The surface that the binder covers on its target, the HMA domain-containing protein from Lacinutrix, is mostly helical, with two nearby loop residues at its edge. It mixes greasy side chains, several of them aromatic, with a scatter of charged and polar ones. The binder is a nanobody, a single antibody domain that reaches its target mainly through three loops, CDR1, CDR2 and CDR3. Structures and outcomes alike were computed by a prediction model, not measured, and real binding may differ.

Target sequence: MKAIVISKNAKEYTFIKDCIANTKGVSNLEVDIINNKFIFDFSTHNIIEGLREKLIAFGFVVEFIY

Starting nanobody sequence: QVKLEESGGGLVQAGGSLRLSCAASGRIFSIFMIGWFRQTPGKERELVAAILFNSDPTHYADSVKGRFTISRDNAKSTVYLQMNSLKPEDTAVYYCAALGINGDGAYWGPGTQVTVSS

Predicted starting complex, target first:
């Protein structure tokens, strides 16, 4: 399954990237700086929902497409 | 389980400095990011600063950039917030929070009060 995370704040990119990369069941992470996108594969819906909850809890403003 | 405990808060004159500490215990090997948040009564918590647990990248809110510095001492499992040039607007309860690896969610400390008088 493939997901896209969109972030409008480039200052947060390293933190968002590391949150995604440190999530078990995520693979093939690609960062598209020009379009403000993080593109990756995920294994289950629980993984993507858990990742979303972590980013929101830390105050990152992100949109998830999956 | 991760337990976080803040210290170093208090009363300070405008223009002064304080250093907050966030001591982590428990399953600290599962933490990859720690941040400082602040909250005034009736408002949502706002991110102040964040640091990756095992690397140098740091992030600051625009309102504190150039005045606050986040750092860590991994040997002590402690993250610091050096707050310089304090303003009355910085008055809040300051919380540290940790993000864990893989579904651990966020862990919060009980908070420490910072009061900046004019």
């Amino acid at each position: 399954m493939k997901a896209i995370v969109i972030s409008k704040n480039a200052k947060e990119y390293t933190f968002i990237k590391d949150c995604i990369a440190n999530t078990k069941g995520v693979s093939n992470l690609e960062v598209d700086i020009i379009n403000n996108k993080f593109i990756f594969d995920f294994s289950t819906h629980n993984i993507i929902e858990g990742l979303r909850e972590k980013l929101i809890a830390f105050g990152f403003v992100v949109e998830f497409i999956y | 389980q991760v337990k976080l405990e803040e210290s170093g808060g208090g009363l300070v004159q405008a223009g002064g400095s304080l250093r907050l500490s966030c001591a982590a215990s428990g399953r600290i090997f599962s933490i990859f990011m720690i941040g400082w948040f602040r909250q005034t009564p009736g408002k949502e918590r706002e991110l102040v600063a964040a640091i990756l647990f095992n690397s140098d990248p740091t992030h600051y809110a625009d309102s504190v950039k150039g005045r606050f510095t986040i750092s860590r001492d991994n040997a002590k499992s402690t993250v610091y917030l050096q707050m310089n040039s304090l303003k009355p607007e910085d008055t809040a309860v300051y919380y540290c929070a940790a993000l864990g690896i893989n579904g651990d969610g966020a862990y919060w400390g009980p908070g420490t009060q910072v009061t900046v008088s004019s």

Residues are numbered sequentially along each chain, not by an antibody scheme. In the starting design, the binder's M33 lay against the target's F15, C19, F58 and F60, while the binder's F32 covered C19 and N22. From CDR2, L52 met the target's F15 and D18, H59 met F15, and P57 met T14. In the framework, D62 formed a salt bridge with the target's K11, while K65 placed a like charge near that same lysine. From CDR3, L99 rested on the target's K54 and F58, and the backbone of G100 hydrogen-bonded to K54.

The change L99A+G100L+I101S rewrote three neighboring residues in CDR3. Introducing it into the binder was predicted to increase its affinity for the target by a large margin, and it became the best design so far. Despite its smaller side chain, A99 still touched the target's K54 and F58. The backbone hydrogen bond to K54 moved from position 100 to S101, and L100 made only slight contact with K54. Elsewhere, the binder's F32 and M33 gained contact with K54, and its L47 reached F60. K65 no longer sat close to the target's K11, and relief of that like-charge repulsion may have helped. The three changes came together, so none can be credited alone.

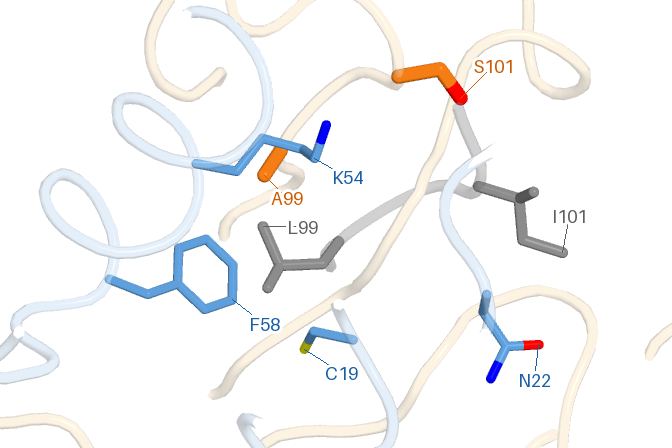
Close-up of L99A and I101S near the target's C19, N22, K54 and F58, with the old side chains gray, the new ones orange and the target's residues blue. Throughout, dashed lines are the polar contacts of just the one model drawn; the discussion ignores those that don't recur across predictions.

G35V+H59M changed a CDR1 glycine and a CDR2 histidine. The thing to know about this pair is that it was predicted to weaken the interaction with the target severely, so the best design so far stayed as it was. Before the change, G35 grazed the target's F58, and H59 lay against E12, F15 and F60. Afterward the model could not place the binder reliably, so there were no new contacts to interpret. G35 has no side chain, and valine's added bulk may have been hard to fit there, but H59M could equally have contributed.

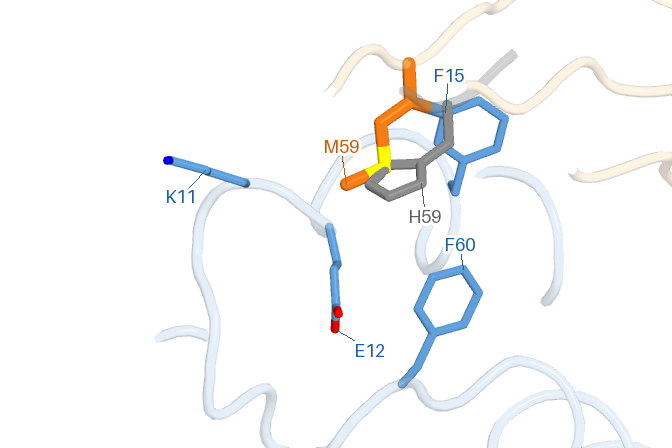
Close-up of H59M near the target's K11, E12, F15 and F60.

I31L+G103E paired a CDR1 residue with one in CDR3. The model classed the pair as affinity-reducing, and the best design so far was kept. Position 31 had no lasting contact with the target before or after. G103 had lightly touched the target's G50, E53 and K54, whereas E103 kept only a light touch on K54. Bringing a negative charge near the target's E53 may have been unfavorable, although the pairing with I31L leaves the cause unproven.

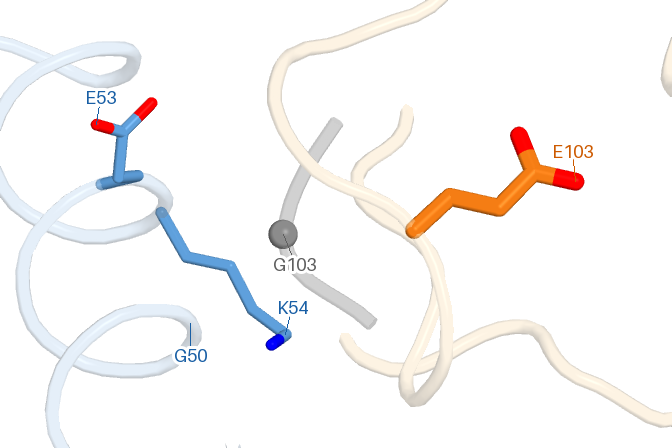
Close-up of G103E near the target's G50, E53 and K54.

M33V shortened a CDR1 side chain in the middle of the interface. The variant's predicted affinity for the target decreased greatly, and the change was not carried forward. M33 had covered the target's F15, K54 and F58; V33 held on to F15 and F58 but lost K54. The binder's A97 also lost its contact with F58. The likely reason is size: valine is shorter than methionine and covers less of this surface. Because this change was made alone, the predicted loss can be assigned to it.

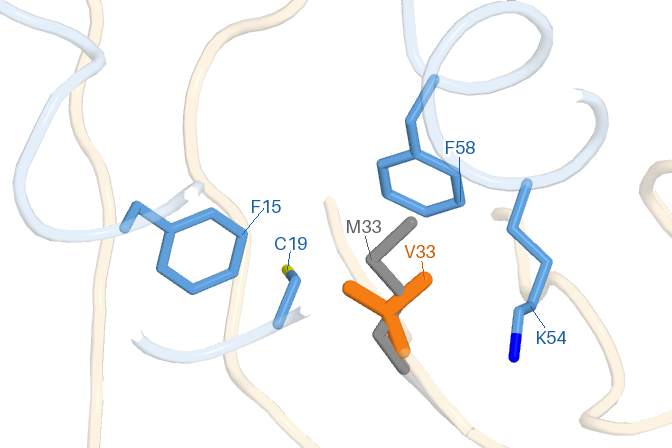
Close-up of M33V near the target's F15, C19, K54 and F58.

G103P replaced the flexible CDR3 glycine with a rigid proline. Our calculations indicated that it was about neutral toward complex formation with the target, and the best design so far was left as it was. G103 had made glancing contact with the target's G50, E53 and K54, and P103 made glancing contact with E53 alone. Contacts this light were probably worth little to begin with.

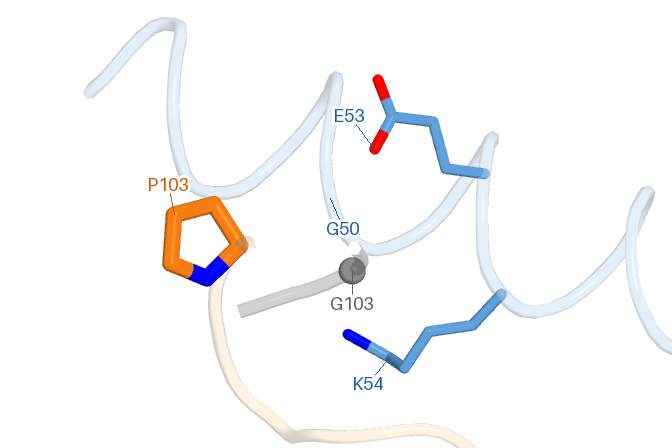
Close-up of G103P near the target's G50, E53 and K54.

M33Q+S55T+P57V combined one change in CDR1 with two in CDR2. Predicted affinity after it stood far below that of the best design so far, which was retained. The binder's M33 had covered the target's F15, K54 and F58, S55 had brushed N22, and P57 had rested on F15 and D18. With all three replaced, no dependable placement of the binder emerged. Glutamine's polar amide is a poor match for a spot lined by two phenylalanines, which may be part of the explanation, but the other two changes cannot be excluded.

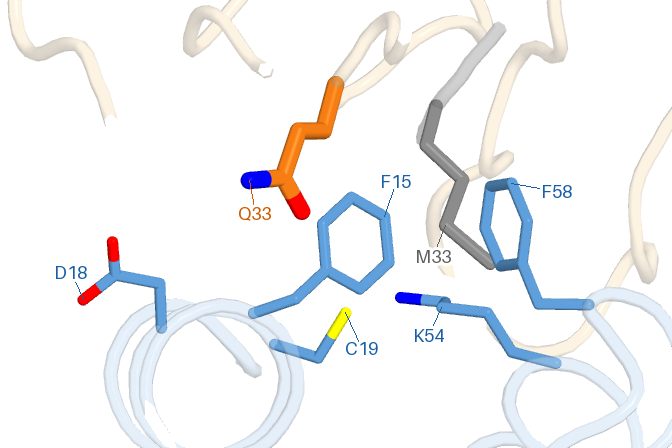
Close-up of M33Q near the target's F15, C19, D18, K54 and F58.

F32V+H59D trimmed an aromatic side chain in CDR1 and put an acid in CDR2. Introducing the pair into the binder was predicted to decrease its affinity for the target sharply, so neither change was kept. F32 had spanned the target's C19, N22 and K54; V32 met only N22. H59 had touched E12, F15 and F60; D59 met only F15. The binder's M33 shifted to gain C19 and F60 while losing K54, and F37 gained A57, but L47 lost F60 and A50 lost F58. Loss of the large aromatic surface at position 32 is one plausible cause, not separable here from H59D.

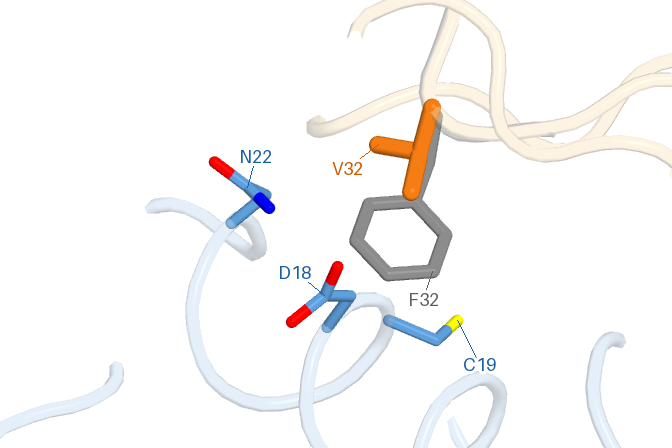
Close-up of F32V near the target's D18, C19 and N22, with the old binder laid onto the new pose.

P57T put a hydroxyl-bearing side chain into CDR2. The thing to know about this change is that it was predicted to strengthen the interaction with the target, and it gave a new best design so far. P57 had rested on the target's F15 and D18. T57 kept both, added T14 and formed a hydrogen bond to D18, while the neighboring L52 gained contact with C19. Threonine can hydrogen-bond through its side chain and proline cannot, which probably explains much of the gain. The change was made alone, so the predicted improvement belongs to it.

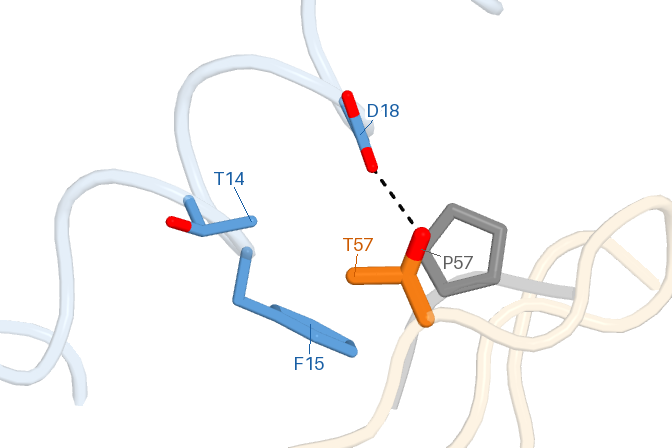
Close-up of P57T near the target's T14, F15 and D18.

D104S removed a negative charge from CDR3. The model classed it as roughly affinity-neutral, and the best design so far did not change. D104 had no lasting contact with the target, whereas S104 settled against the target's E53. The contacts do not explain why this extra touch brought no predicted benefit.

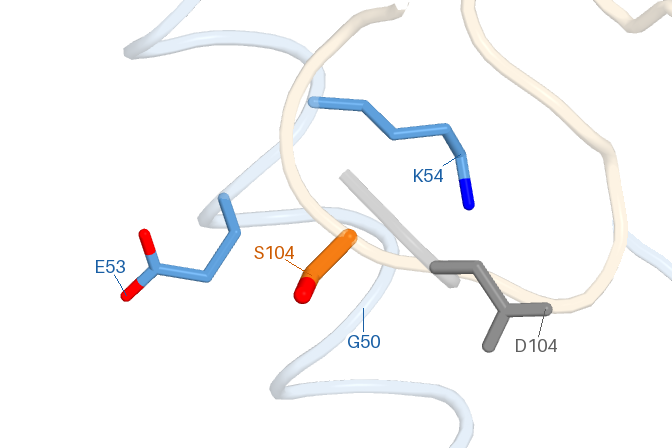
Close-up of D104S near the target's G50, E53 and K54.

A97L enlarged a small side chain at the base of CDR3. The variant's predicted affinity for the target was about maintained, and the best design so far stood. A97 had only skimmed the target's F58, and L97 lay more fully against it. At the same time, the backbone hydrogen bond from the binder's S101 to K54 disappeared. The added greasy contact and the lost hydrogen bond may have roughly canceled.

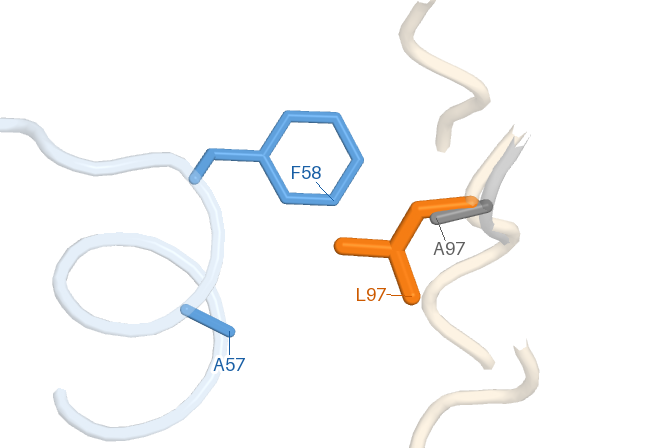
Close-up of A97L near the target's A57 and F58.

I34Q+A106T introduced polar side chains in CDR1 and CDR3. Our calculations indicated that the pair favored complex formation with the target, and it was carried forward as the best design so far. Q34 touched the target's F58 as lightly as I34 had. A106 had no lasting contact, while T106 just reached A57 and F58. These small differences do not account for the predicted gain, and the two changes were not tested separately.

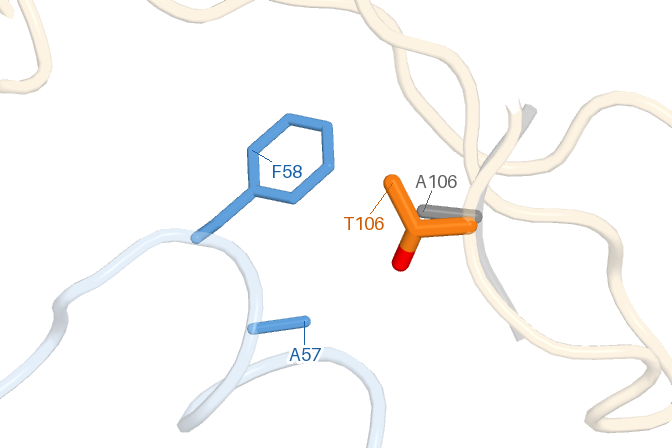
Close-up of A106T near the target's A57 and F58.

I51F+L52H altered two adjacent residues in CDR2. Predicted affinity after it stood far below that of the best design so far, which remained in place. I51 had made slight contact with the target's F15, while L52 had lain against F15, D18 and C19. The model found no trustworthy pose for the variant. Histidine is more polar than leucine and may suit the greasy part of this contact less well, but the bulkier F51 could also have been responsible.

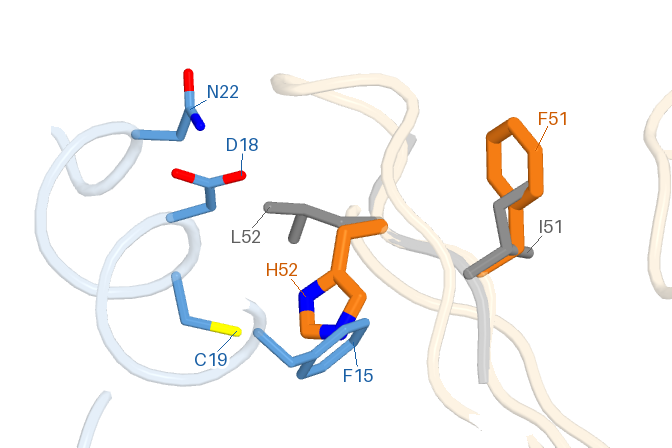
Close-up of I51F and L52H near the target's F15, D18, C19 and N22, with the variant laid onto the earlier design's pose.

F32Y+L52Y+G103S changed one residue in each of the three CDRs. Introducing the set into the binder was predicted to decrease its affinity for the target drastically, and none of it was kept. F32 had covered the target's C19, N22 and K54, L52 had covered F15, D18 and C19, and G103 had lightly met G50, E53 and K54. No reliable arrangement replaced them. Tyrosine is larger and more polar than leucine, so L52Y may have fitted poorly, but the three effects cannot be separated.

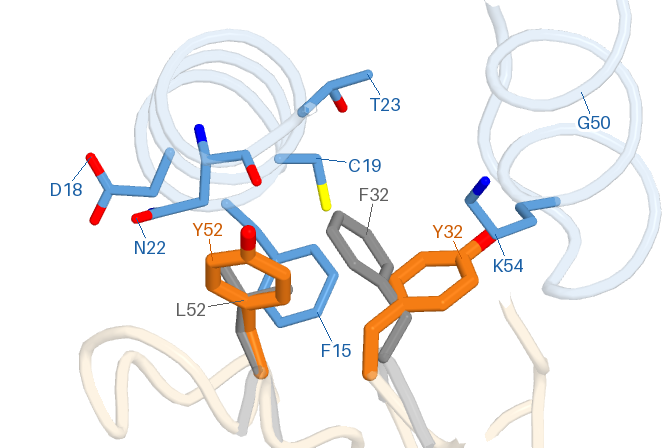
Close-up of F32Y and L52Y near the target's F15, D18, C19, N22, T23, G50 and K54, with the variant laid onto the earlier design's pose.

G105D added a negative charge to CDR3. The thing to know about this change is that it was predicted to leave the interaction with the target about as it was, so the best design so far was unchanged. Neither G105 nor D105 made lasting contact with the target, although the neighboring D104 came to rest on the target's E53. A position without direct contact would be expected to have little influence, which fits the result.

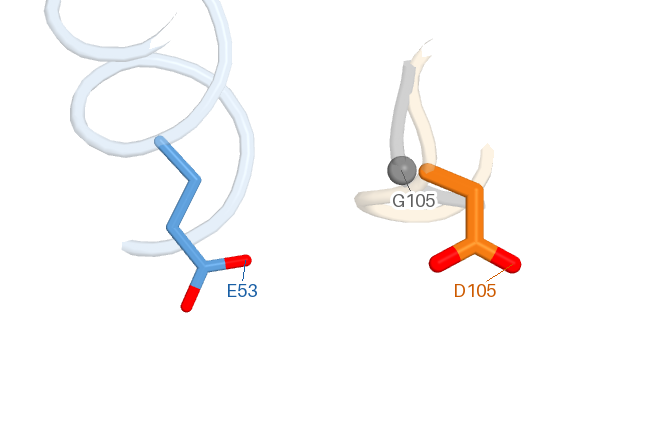
Close-up of G105D near the target's E53.

G35E+L52I changed one residue in CDR1 and one in CDR2. The model classed the pair as strongly affinity-reducing, and the best design so far was kept. G35 had grazed the target's F58, and L52 had been in contact with F15, D18 and C19. The predicted pose became unreliable. Leucine and isoleucine are similar in size and greasiness, so the bulky, charged glutamate at position 35 looks the likelier problem, although L52I was not tested alone.

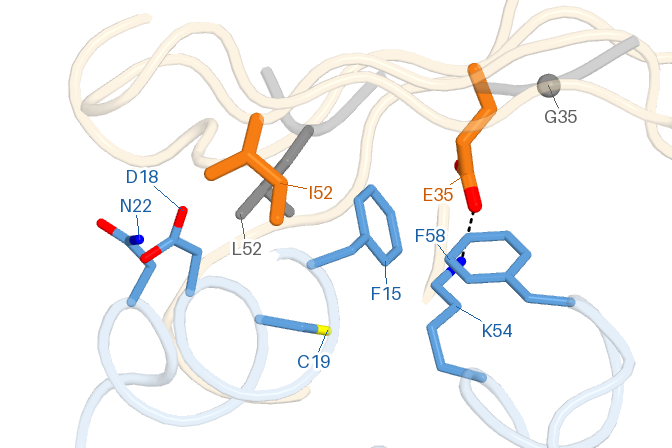
Close-up of G35E and L52I near the target's F15, D18, C19, N22, K54 and F58.

N54H+T57L changed two CDR2 residues, each of which hydrogen-bonded to the target. The variant's predicted affinity for the target decreased, and the best design so far was retained. H54 preserved both the contact and the hydrogen bond that N54 had made with the target's N22. L57 touched T14, F15 and D18 but lost T57's hydrogen bond to D18, and the binder's S55 formed one to D18 instead. Leucine's side chain cannot hydrogen-bond, a probable part of the loss, though N54H may also have mattered.

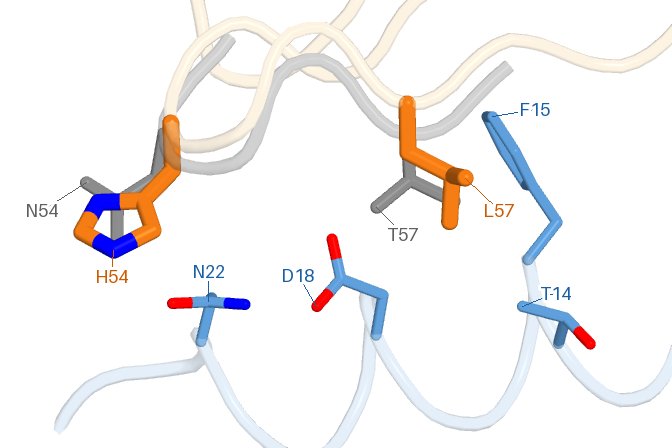
Close-up of N54H and T57L near the target's T14, F15, D18 and N22.

Q34Y+A97Y placed two large aromatic side chains in CDR1 and CDR3. Our calculations indicated that the pair strongly disfavored complex formation with the target, and it was set aside. Q34 had lightly touched the target's F58, and A97 had rested on it. With both tyrosines present, the binder could not be positioned with confidence. Too much bulk around F58 is a reasonable suspicion, but the pair does not show which tyrosine mattered more.

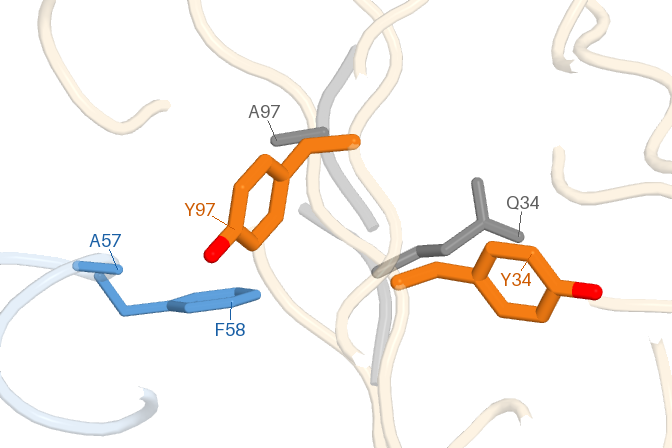
Close-up of Q34Y and A97Y near the target's A57 and F58.

S55G removed a small polar side chain from CDR2. Predicted affinity after it stood about level with that of the best design so far, which was not replaced. S55 had brushed the target's D18 and N22, and G55 had no lasting contact. The lost touches were slight, so a small effect is unsurprising.

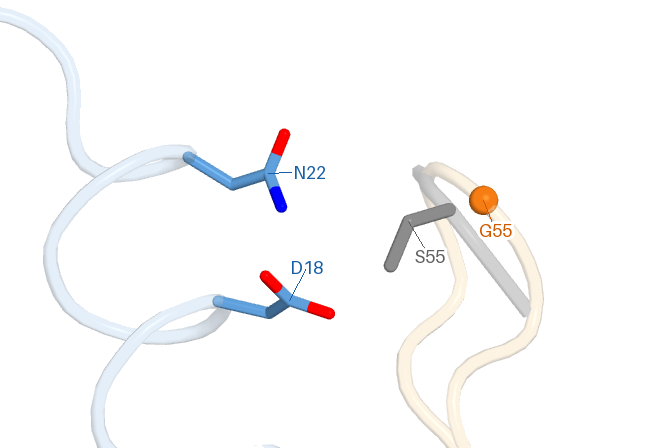
Close-up of S55G near the target's D18 and N22.

F32L+T57K+G103S again spread its changes over all three CDRs. Introducing the set into the binder was predicted to decrease its affinity for the target greatly, and the best design so far was left untouched. L32 kept F32's contacts with the target's C19 and N22 but lost K54. K57 only grazed T14 and F15, giving up T57's contact and hydrogen bond with D18. S103 moved onto N46 and I47, M33 gained C19, F37 gained A57, and the backbone of L100 hydrogen-bonded to K54. Against this, the binder's L47 lost F60, and D62 lost its close packing against K11. Loss of the D18 hydrogen bond may have contributed, but the result belongs to the whole set.

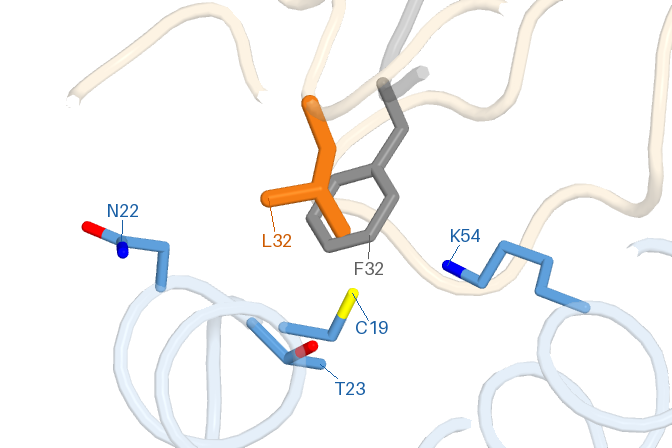
Close-up of F32L near the target's C19, N22, T23 and K54.

The overall best was the design that carried L99A+G100L+I101S, P57T and I34Q+A106T. It was predicted to bind far better than the starting design, and the model placed it with confidence.

Final nanobody sequence: QVKLEESGGGLVQAGGSLRLSCAASGRIFSIFMQGWFRQTPGKERELVAAILFNSDTTHYADSVKGRFTISRDNAKSTVYLQMNSLKPEDTAVYYCAAALSNGDGTYWGPGTQVTVSS

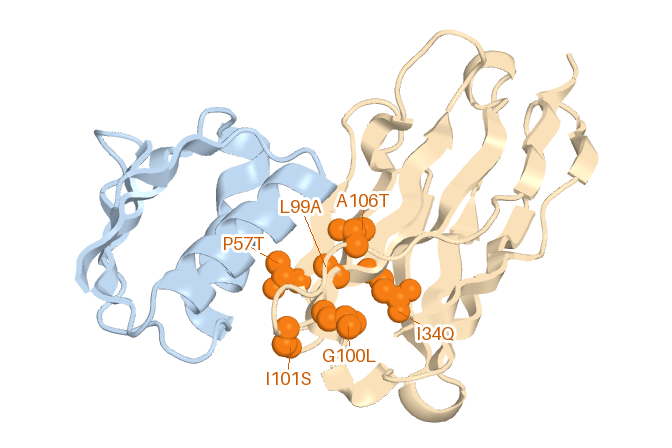
The whole final complex, with the target pale blue, the binder pale orange and the side chains that differ from the start shown as orange spheres.

For this target, the predictions favor a binder with a greasy center and a few well-placed polar contacts around it. At position 33, a long, nonpolar methionine suits the surface formed by the target's F15, K54 and F58; valine alone was much worse, and glutamine failed in company. Position 32 appears to want phenylalanine against C19, N22 and K54, since valine, tyrosine and leucine all appeared in much weaker designs, though never alone. Leucine at 52 has similar but equally indirect support against F15, C19 and D18.

At position 57, a small side chain that can hydrogen-bond to the target's D18 is favored. Threonine improved on proline by itself, while leucine and lysine lost that bond in weaker combinations. H59, which meets E12, F15 and F60, is best kept for now, because methionine and aspartate both appeared in poor pairs. N54's hydrogen bond to N22 and D62's salt bridge with K11 are also sensible to preserve, although neither was tested alone.

In CDR3, the predictions favor A99, L100 and S101 as a set, with the backbone of S101 bonding to K54. That bond may not be essential, since A97L lost it at little predicted cost. Position 97 tolerated leucine, but tyrosine there failed alongside Q34Y. Positions 55, 103, 104 and 105 offer some freedom: S55G, G103P, D104S and G105D each changed little. What to avoid is shortening M33, adding bulk at G35, where both pairs tested did badly, and, more tentatively, placing an acid at 103 near the target's E53. The benefit of Q34 with T106 is best treated as a joint, unexplained prediction.